Mutations in a minibinder designed against killer suppression protein HigA

The surface that the binder covered on Chryseobacterium killer suppression protein HigA combined an N-terminal strand, helices bearing both charged and hydrophobic side chains, and an adjoining loop and basic strand. The starting design, a helical minibinder of 78 residues, met it mainly through helix 1 and the junction of helices 3 and 4. All structures and outcomes were computed rather than measured, with binding changes reflecting how a structure prediction model rated each variant's interface.

Target sequence: MIISFQNKKIREICEDDESGINYLEPEIIQSLKNRLSDFEAAKNMSEIPLGNPTEFSVDKKVYFTIELSKKYKLIFVINNLNLQTSEVLDWTKITRIKITEIHNEQNTSIFT

Starting binder sequence: MNKKQIKGRKKWELRVKIRKLLYKLGPKAGIKEALPIIKKFGITAEQLAEMLELMKEDEESADEIKFFEIVLEIMKKQ

The two are predicted to dock like this:
């Protein structure tokens, strides 16, 4: 899949282990790398093997979460052009994502 | 890990290495300095073209994008 990032800071955390250790434990950084590797290998969202990927909607905008650990989730959005946000999404049509946030289950966001 | 997961890991790691190199090079290095370094690193024209599309998606600076577009054009002629 095609992976983009909402901002330079989230990209640096995802791509640079040394930047990530200032915000995340090593185990979470490793889990994050595993999820990003799975995204690179996948043709579309239906091929994601781990992390219990889940869609949700806020104000008619679709978001995805994927688990990094029991405490942290990765949040991303669909980045495909002209993909409809109908009641039922076809995950096989999702081939581009934009990573927006790493979320702590204690309602502490590292970024927005 | 299965064969698909190993391939995804290698592809992700290569993407990270290439982006780090390009970020350090352009546009400060100039084309004459950057081109030999890119070739020595083993980056192909196809890999650079793919990274350029990702840089555009990530909204990198216009100066960086233009710099590597020129480098790519030179690499295609060789």
């Amino acid at each position: 899949m095609i992976i983009s990032f909402q901002n330079k800071k989230i990209r640096e955390i995802c791509e640079d282990d040394e930047s990530g250790i200032n915000y995340l434990e090593p185990e979470i950084i490793q889990s994050l790398k595993n999820r990003l590797s799975d995204f690179e290998a996948a043709k579309n969202m239906s091929e994601i093997p781990l992390g219990n990927p889940t869609e949700f909607s806020v104000d008619k905008k679709v978001y995805f979460t994927i688990e990094l650990s029991k405490k942290y989730k990765l949040i991303f959005v669909i980045n495909n052009l002209n993909l409809q946000t109908s009641e039922v999404l076809d995950w096989t049509k999702i081939t581009r994502i934009k990573i927006t946030e790493i979320h702590n289950e204690q309602n502490t966001s590292i970024f927005t | 890990m299965n064969k698909k997961q190993i391939k995804g890991r290698k592809k992700w790691e290569l993407r990270v290495k290439i982006r780090k190199l390009l970020y350090k090079l352009g546009p400060k290095a100039g084309i004459k300095e950057a081109l030999p370094i890119i070739k020595k690193f083993g980056i192909t024209a196809e890999q650079l073209a793919e990274m350029l599309e990702l840089m555009k998606e990530d909204e990198e600076s216009a100066d960086e994008i233009k710099f590597f577009e020129i480098v790519l054009e030179i690499m295609k002629k060789q």

Each trial mutated binder residues in the best design so far and was compared with that design. Mutations were carried forward only where stated.

1. The first trial was L54->M + E60->Y. L54 in helix 3 grazed target I2 and I3, while E60 in helix 4 formed a salt bridge with target R11. The variant ranked far worse and could not be placed reliably on the target. Losing the charge pair may have contributed, but the two mutations were not separated.

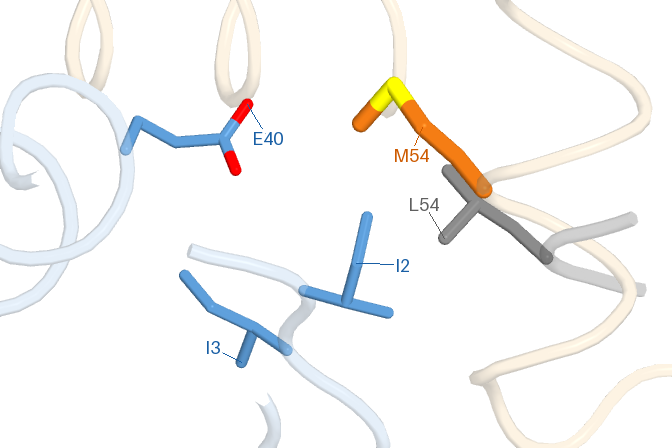
L54->M near target I2, I3 and E40, overlaid on the earlier pose, with the old side chain gray, the new one orange and target residues blue. In every panel, a dashed line is a polar contact in that particular model; the description keeps to bonds found in a majority of the models.

2. R15->Y + E60->Q replaced two charged residues. R15 in helix 1 lay against target I3, hydrogen-bonded to its backbone and paired with target E15 and E40; E60 paired with target R11. The predicted effect was strongly negative, leaving the binding mode uncertain. Neither replacement can form a salt bridge, which probably mattered on this charged surface.

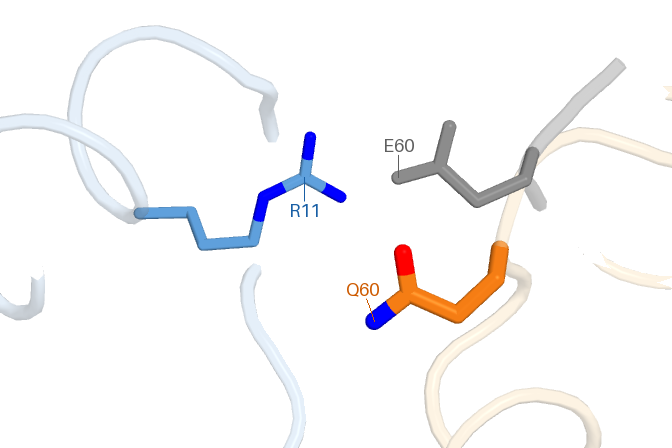
E60->Q beside target R11, overlaid on the earlier pose.

3. D58->I changed a loop residue that hydrogen-bonded to the backbone of target F5 and formed a salt bridge with target R11. This single mutation ranked far worse, and no dependable complex emerged. Isoleucine's branched hydrocarbon side chain can make neither interaction, suggesting that the site needed a polar group.

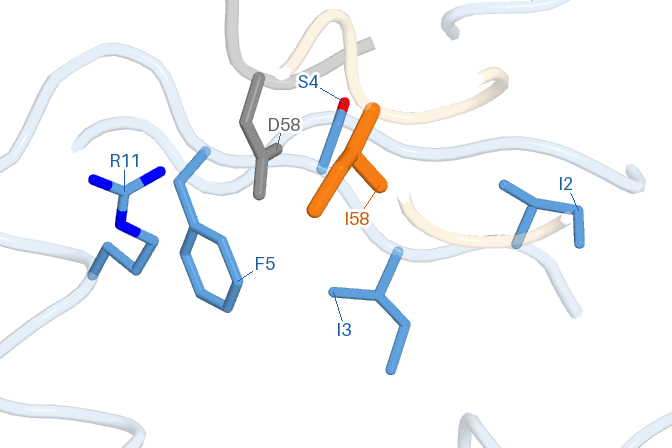
D58->I with target I2, I3, S4, F5 and R11.

4. D58->E lengthened the same partner of target F5 and R11 by one methylene group. It ranked better and was carried forward. E58 kept both polar interactions and also rested against target S4 and F5. Binder E57 gained a hydrogen bond to target S4, while binder K20 lost its contact and salt bridge with target D16. The extra reach probably fitted the loop more closely to the strand.

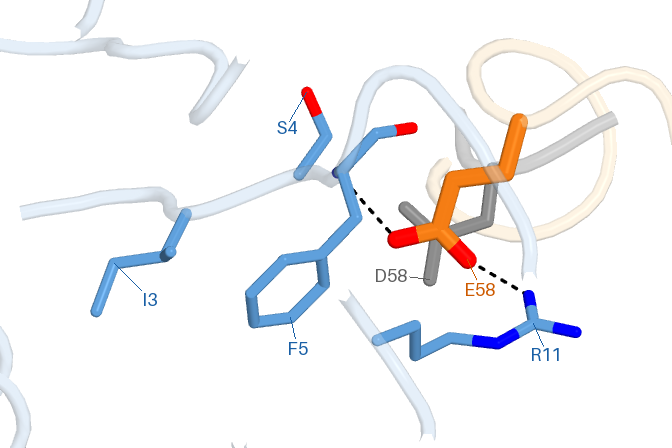
D58->E with target I3, S4, F5 and R11.

5. W12->Q + Y23->Q exchanged two aromatic residues of helix 1 for amides. W12 nestled among target F5, E15, L36 and E40, whereas Y23 only brushed target R11. The predicted effect was large and negative, with no trustworthy placement of the binder. Given its broader contacts, loss of the tryptophan seemed the likelier cause, although this was not isolated.

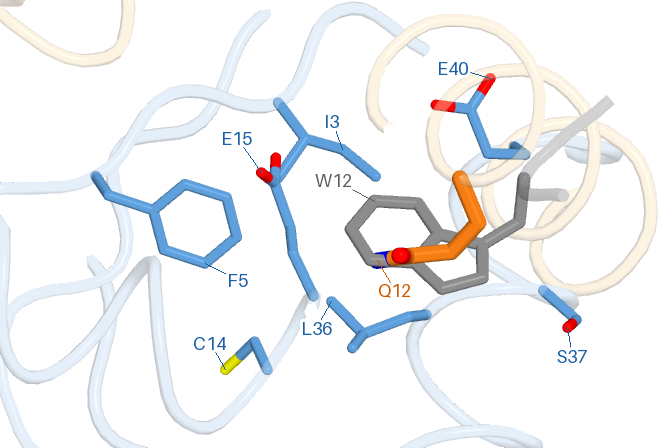
W12->Q among target F5, E15, L36 and E40, superposed on the earlier pose.

6. In W12->F + R15->Q, a smaller ring replaced the indole lying against target F5, E15, L36 and E40, and an amide replaced the arginine engaging target I3, E15 and E40. The pair ranked far worse, and its contacts could not be assigned with confidence. Reduced packing, lost salt bridges or both could have been responsible.

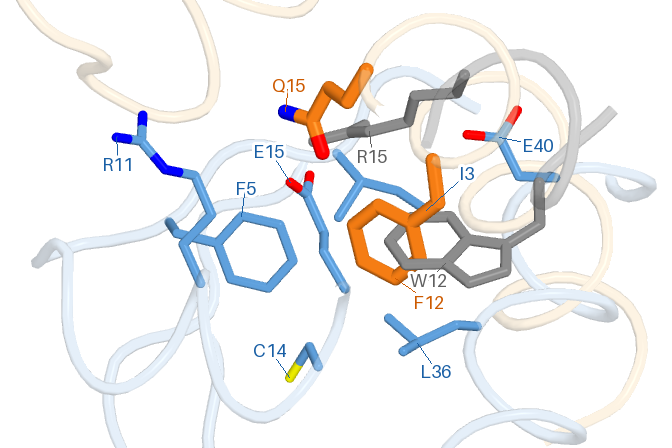
W12->F + R15->Q near target I3, F5, E15, L36 and E40, superposed on the earlier pose.

7. E57->D + F67->A shortened two side chains. E57 in helix 3 hydrogen-bonded to target S4 and N79 and paired with target R96; F67 in helix 4 had no persistent target contact. The predicted effect was positive, and both mutations were kept. D57 preserved the hydrogen bonds but formed its salt bridge with target K98, while A67 likewise lacked a steady partner. The shorter acid may have fitted better, though an indirect effect of A67 on the binder's helices remained possible.

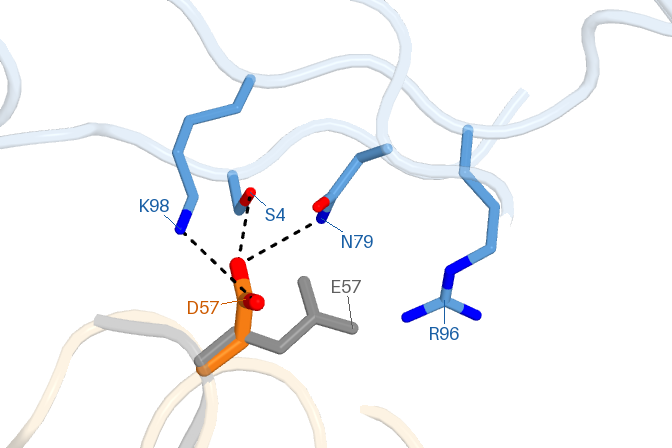
E57->D with target S4, N79, R96 and K98.

8. W12->N + E58->V altered both helix 1 and the loop. W12 now contacted target I3, F5, C14, E15, L36 and E40, and E58 engaged target S4, F5 and R11. Ranking far worse, the variant had no well-defined position on the target. Asparagine offers little of the indole's surface and valine's side chain cannot hydrogen-bond, so either could have disrupted the interface.

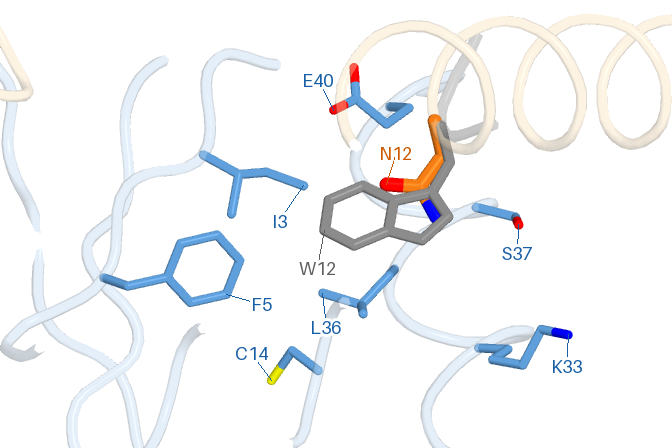
W12->N with target I3, F5, C14, L36 and E40.

9. R19->K exchanged one basic residue for another in helix 1. R19 lay against target E15, forming a salt bridge, and against target R11 despite their like charges. The predicted effect was strongly negative. K19 retained the interactions with E15 and stayed near the charge of R11, but no longer packed against it. Arginine's flat guanidinium group can stack on another arginine, so lysine may have kept the repulsion without the compensating contact.

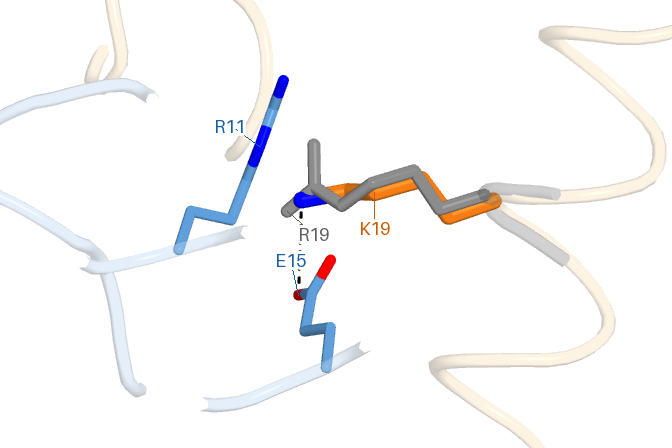
R19->K with target R11 and E15.

10. G8->M + W12->Y enlarged a helix 1 residue that skimmed target S37, E40 and A41, and changed the ring seated by target F5, L36 and their neighbors. The combination ranked far worse and yielded no reliable binding mode. Methionine may have crowded the closely approaching helices, or tyrosine may have fitted the tryptophan's site poorly.

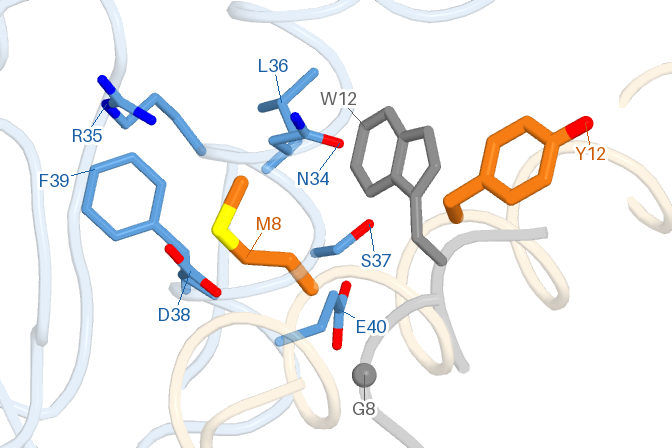
G8->M + W12->Y near target L36, S37 and E40, overlaid on the earlier pose.

11. R19->F put an uncharged ring in place of the arginine contacting target R11 and E15. This variant ranked worse. F19 lay against both residues but could not form the salt bridge. Binder K20 regained target D16 and binder Y23 met target K8, while binder L54 and E58 lost packing against target S4 and binder D57 lost its salt bridge to target K98. The penalty was smaller than with lysine, suggesting that a flat group against R11 mattered in addition to charge.

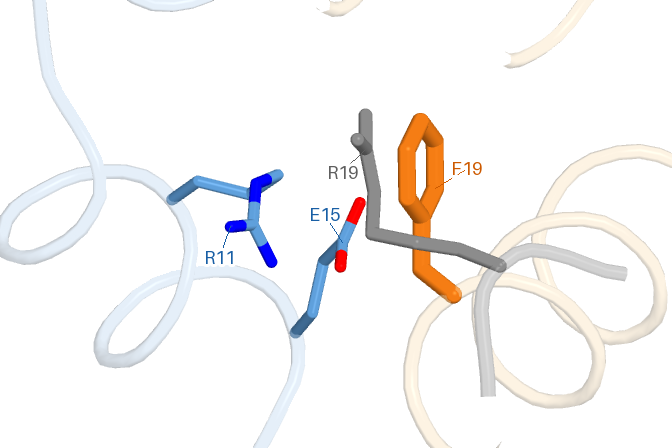
R19->F with target R11 and E15.

12. D57->M replaced the acid that hydrogen-bonded to target S4 and N79 and paired with target K98. Here the predicted effect was negative. M57 leaned on target I2 and R96 instead, and binder L54 lost its packing against target S4. The new nonpolar contacts apparently did not make up for the polar network.

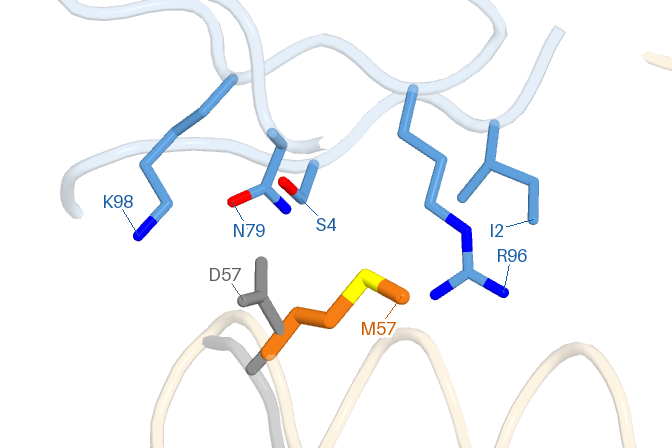
D57->M with target I2, S4, N79, R96 and K98.

13. K20->Q + Y23->F removed a charge and a hydroxyl from helix 1. K20 had only marginal contact with target E15, while Y23 hydrogen-bonded to target R11. The ranking was essentially unchanged, and the mutations were not kept. Q20 remained peripheral and F23 had no lasting target contact, suggesting that neither the lysine's charge nor the tyrosine's hydrogen bond contributed much.

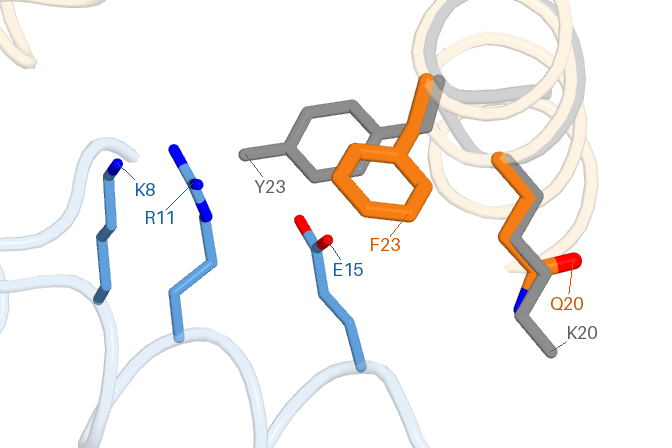
K20->Q + Y23->F with target K8, R11 and E15.

14. K20->R + E58->F changed the lysine on the fringe of target E15 and the glutamate engaging target S4, F5 and R11. The result ranked far worse, with the binder's placement unresolved. As with isoleucine and valine at position 58, loss of the hydrogen bond to the target backbone was a plausible cause, although R20 was not tested alone.

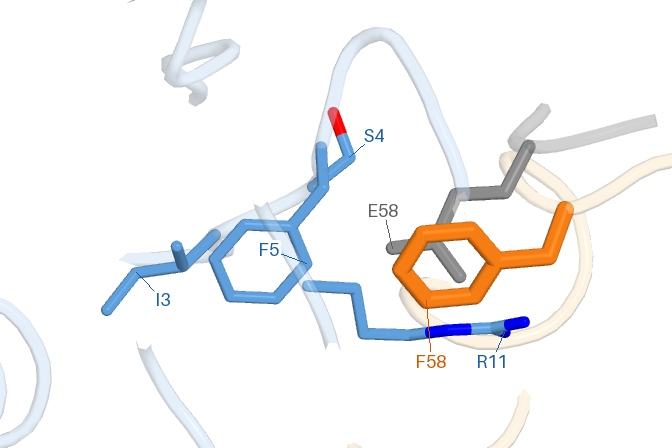
E58->F with target I3, S4, F5 and R11.

15. Y23->D + L54->A replaced the tyrosine hydrogen-bonded to target R11 and the leucine resting on target S4. The variant ranked better and became the best design so far. D23 formed a salt bridge with R11, and the A54 backbone hydrogen-bonded to S4. Binder E53 gained packing, a salt bridge and a backbone hydrogen bond with target R96. In exchange, binder D57 lost its hydrogen bond to S4 and salt bridge to target K98, and binder E58 no longer paired with R11. Alanine may have let helix 3 settle closer while aspartate took over R11, but neither could be credited alone.

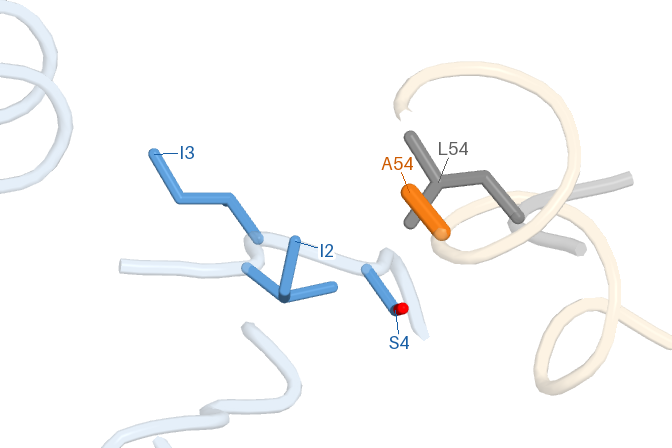
L54->A with target I2, I3 and S4.

16. Q5->N + W12->L shortened a helix 1 glutamine that grazed target D38 and replaced the tryptophan among target F5, E15, L36 and E40. The predicted effect was strongly negative, and the binder shifted. N5 hydrogen-bonded to D38 and, through its backbone, to target S37, but L12 retained only L36. Binder K4, K11 and R15 lost packing against target A41, E40 and I3, respectively. A smaller anchor, the new hydrogen bonds or both may have displaced helix 1.

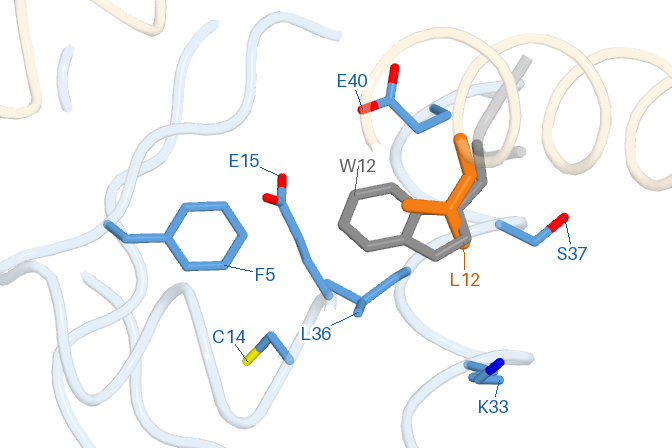
W12->L with target F5, E15, L36 and E40.

17. W12->L + E53->Q combined the same replacement of the tryptophan contacting target F5, E15, L36 and E40 with neutralization of the glutamate paired with target R96. It ranked worse. L12 reached only L36 and E40, and Q53 lay against target I2 and R96 without the former polar bonds. Salt bridges from binder K11 to target E40 and from binder R19 to target E15 also disappeared. Leucine again appeared to underfill the site, although Q53 may have shared the cost.

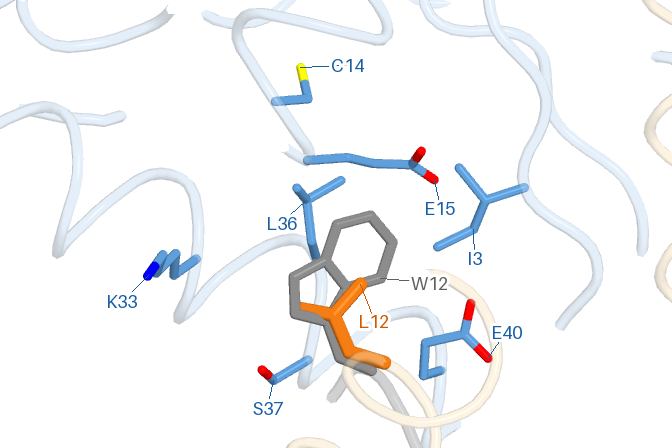
W12->L with target I3, E15, L36 and E40.

The best design overall came from trial 15 and carried Y23->D + L54->A + E57->D + D58->E + F67->A. It ranked far better than the starting design, and its interface was predicted with confidence.

Final binder sequence: MNKKQIKGRKKWELRVKIRKLLDKLGPKAGIKEALPIIKKFGITAEQLAEMLEAMKDEEESADEIKAFEIVLEIMKKQ

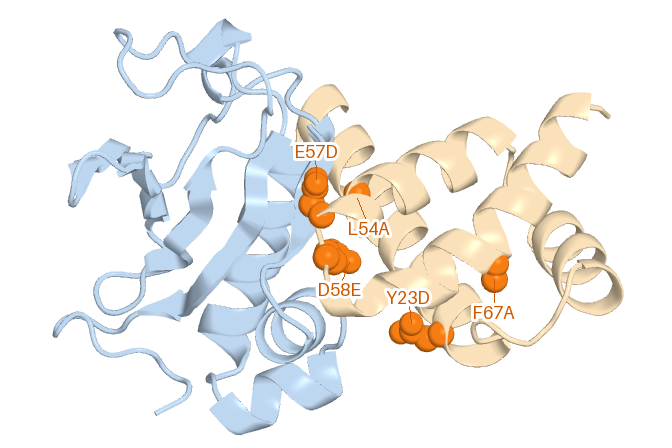
The whole final complex, with the target pale blue, the binder pale orange and side chains that differ from the start as orange spheres.

Along binder helix 1, the predictions favored a large aromatic anchor flanked by basic residues. W12 lay among target F5, E15, L36 and E40, and R15 linked the backbone of target I3 with target E15 and E40. Every variant replacing either ranked worse or far worse, though always with a second mutation present. At position 19, single mutations favored arginine, probably because it offered both a flat face for target R11 and a charge for target E15.

Against the target's strands and basic residues, the predictions favored acids. Glutamate was preferred to aspartate at binder position 58, where it hydrogen-bonded to the backbone of target F5, and aspartate to methionine at 57, which finally engaged target N79, R96 and K98. Binder D23 opposite target R11 and a small A54 beside target S4 were favored as a pair, with binder E53 joining them by pairing with target R96. The changes to avoid, according to the predictions, were hydrophobic residues at binder positions 57 and 58, lysine or phenylalanine at 19, and combinations that shrank W12 or removed the charge of R15 or E60.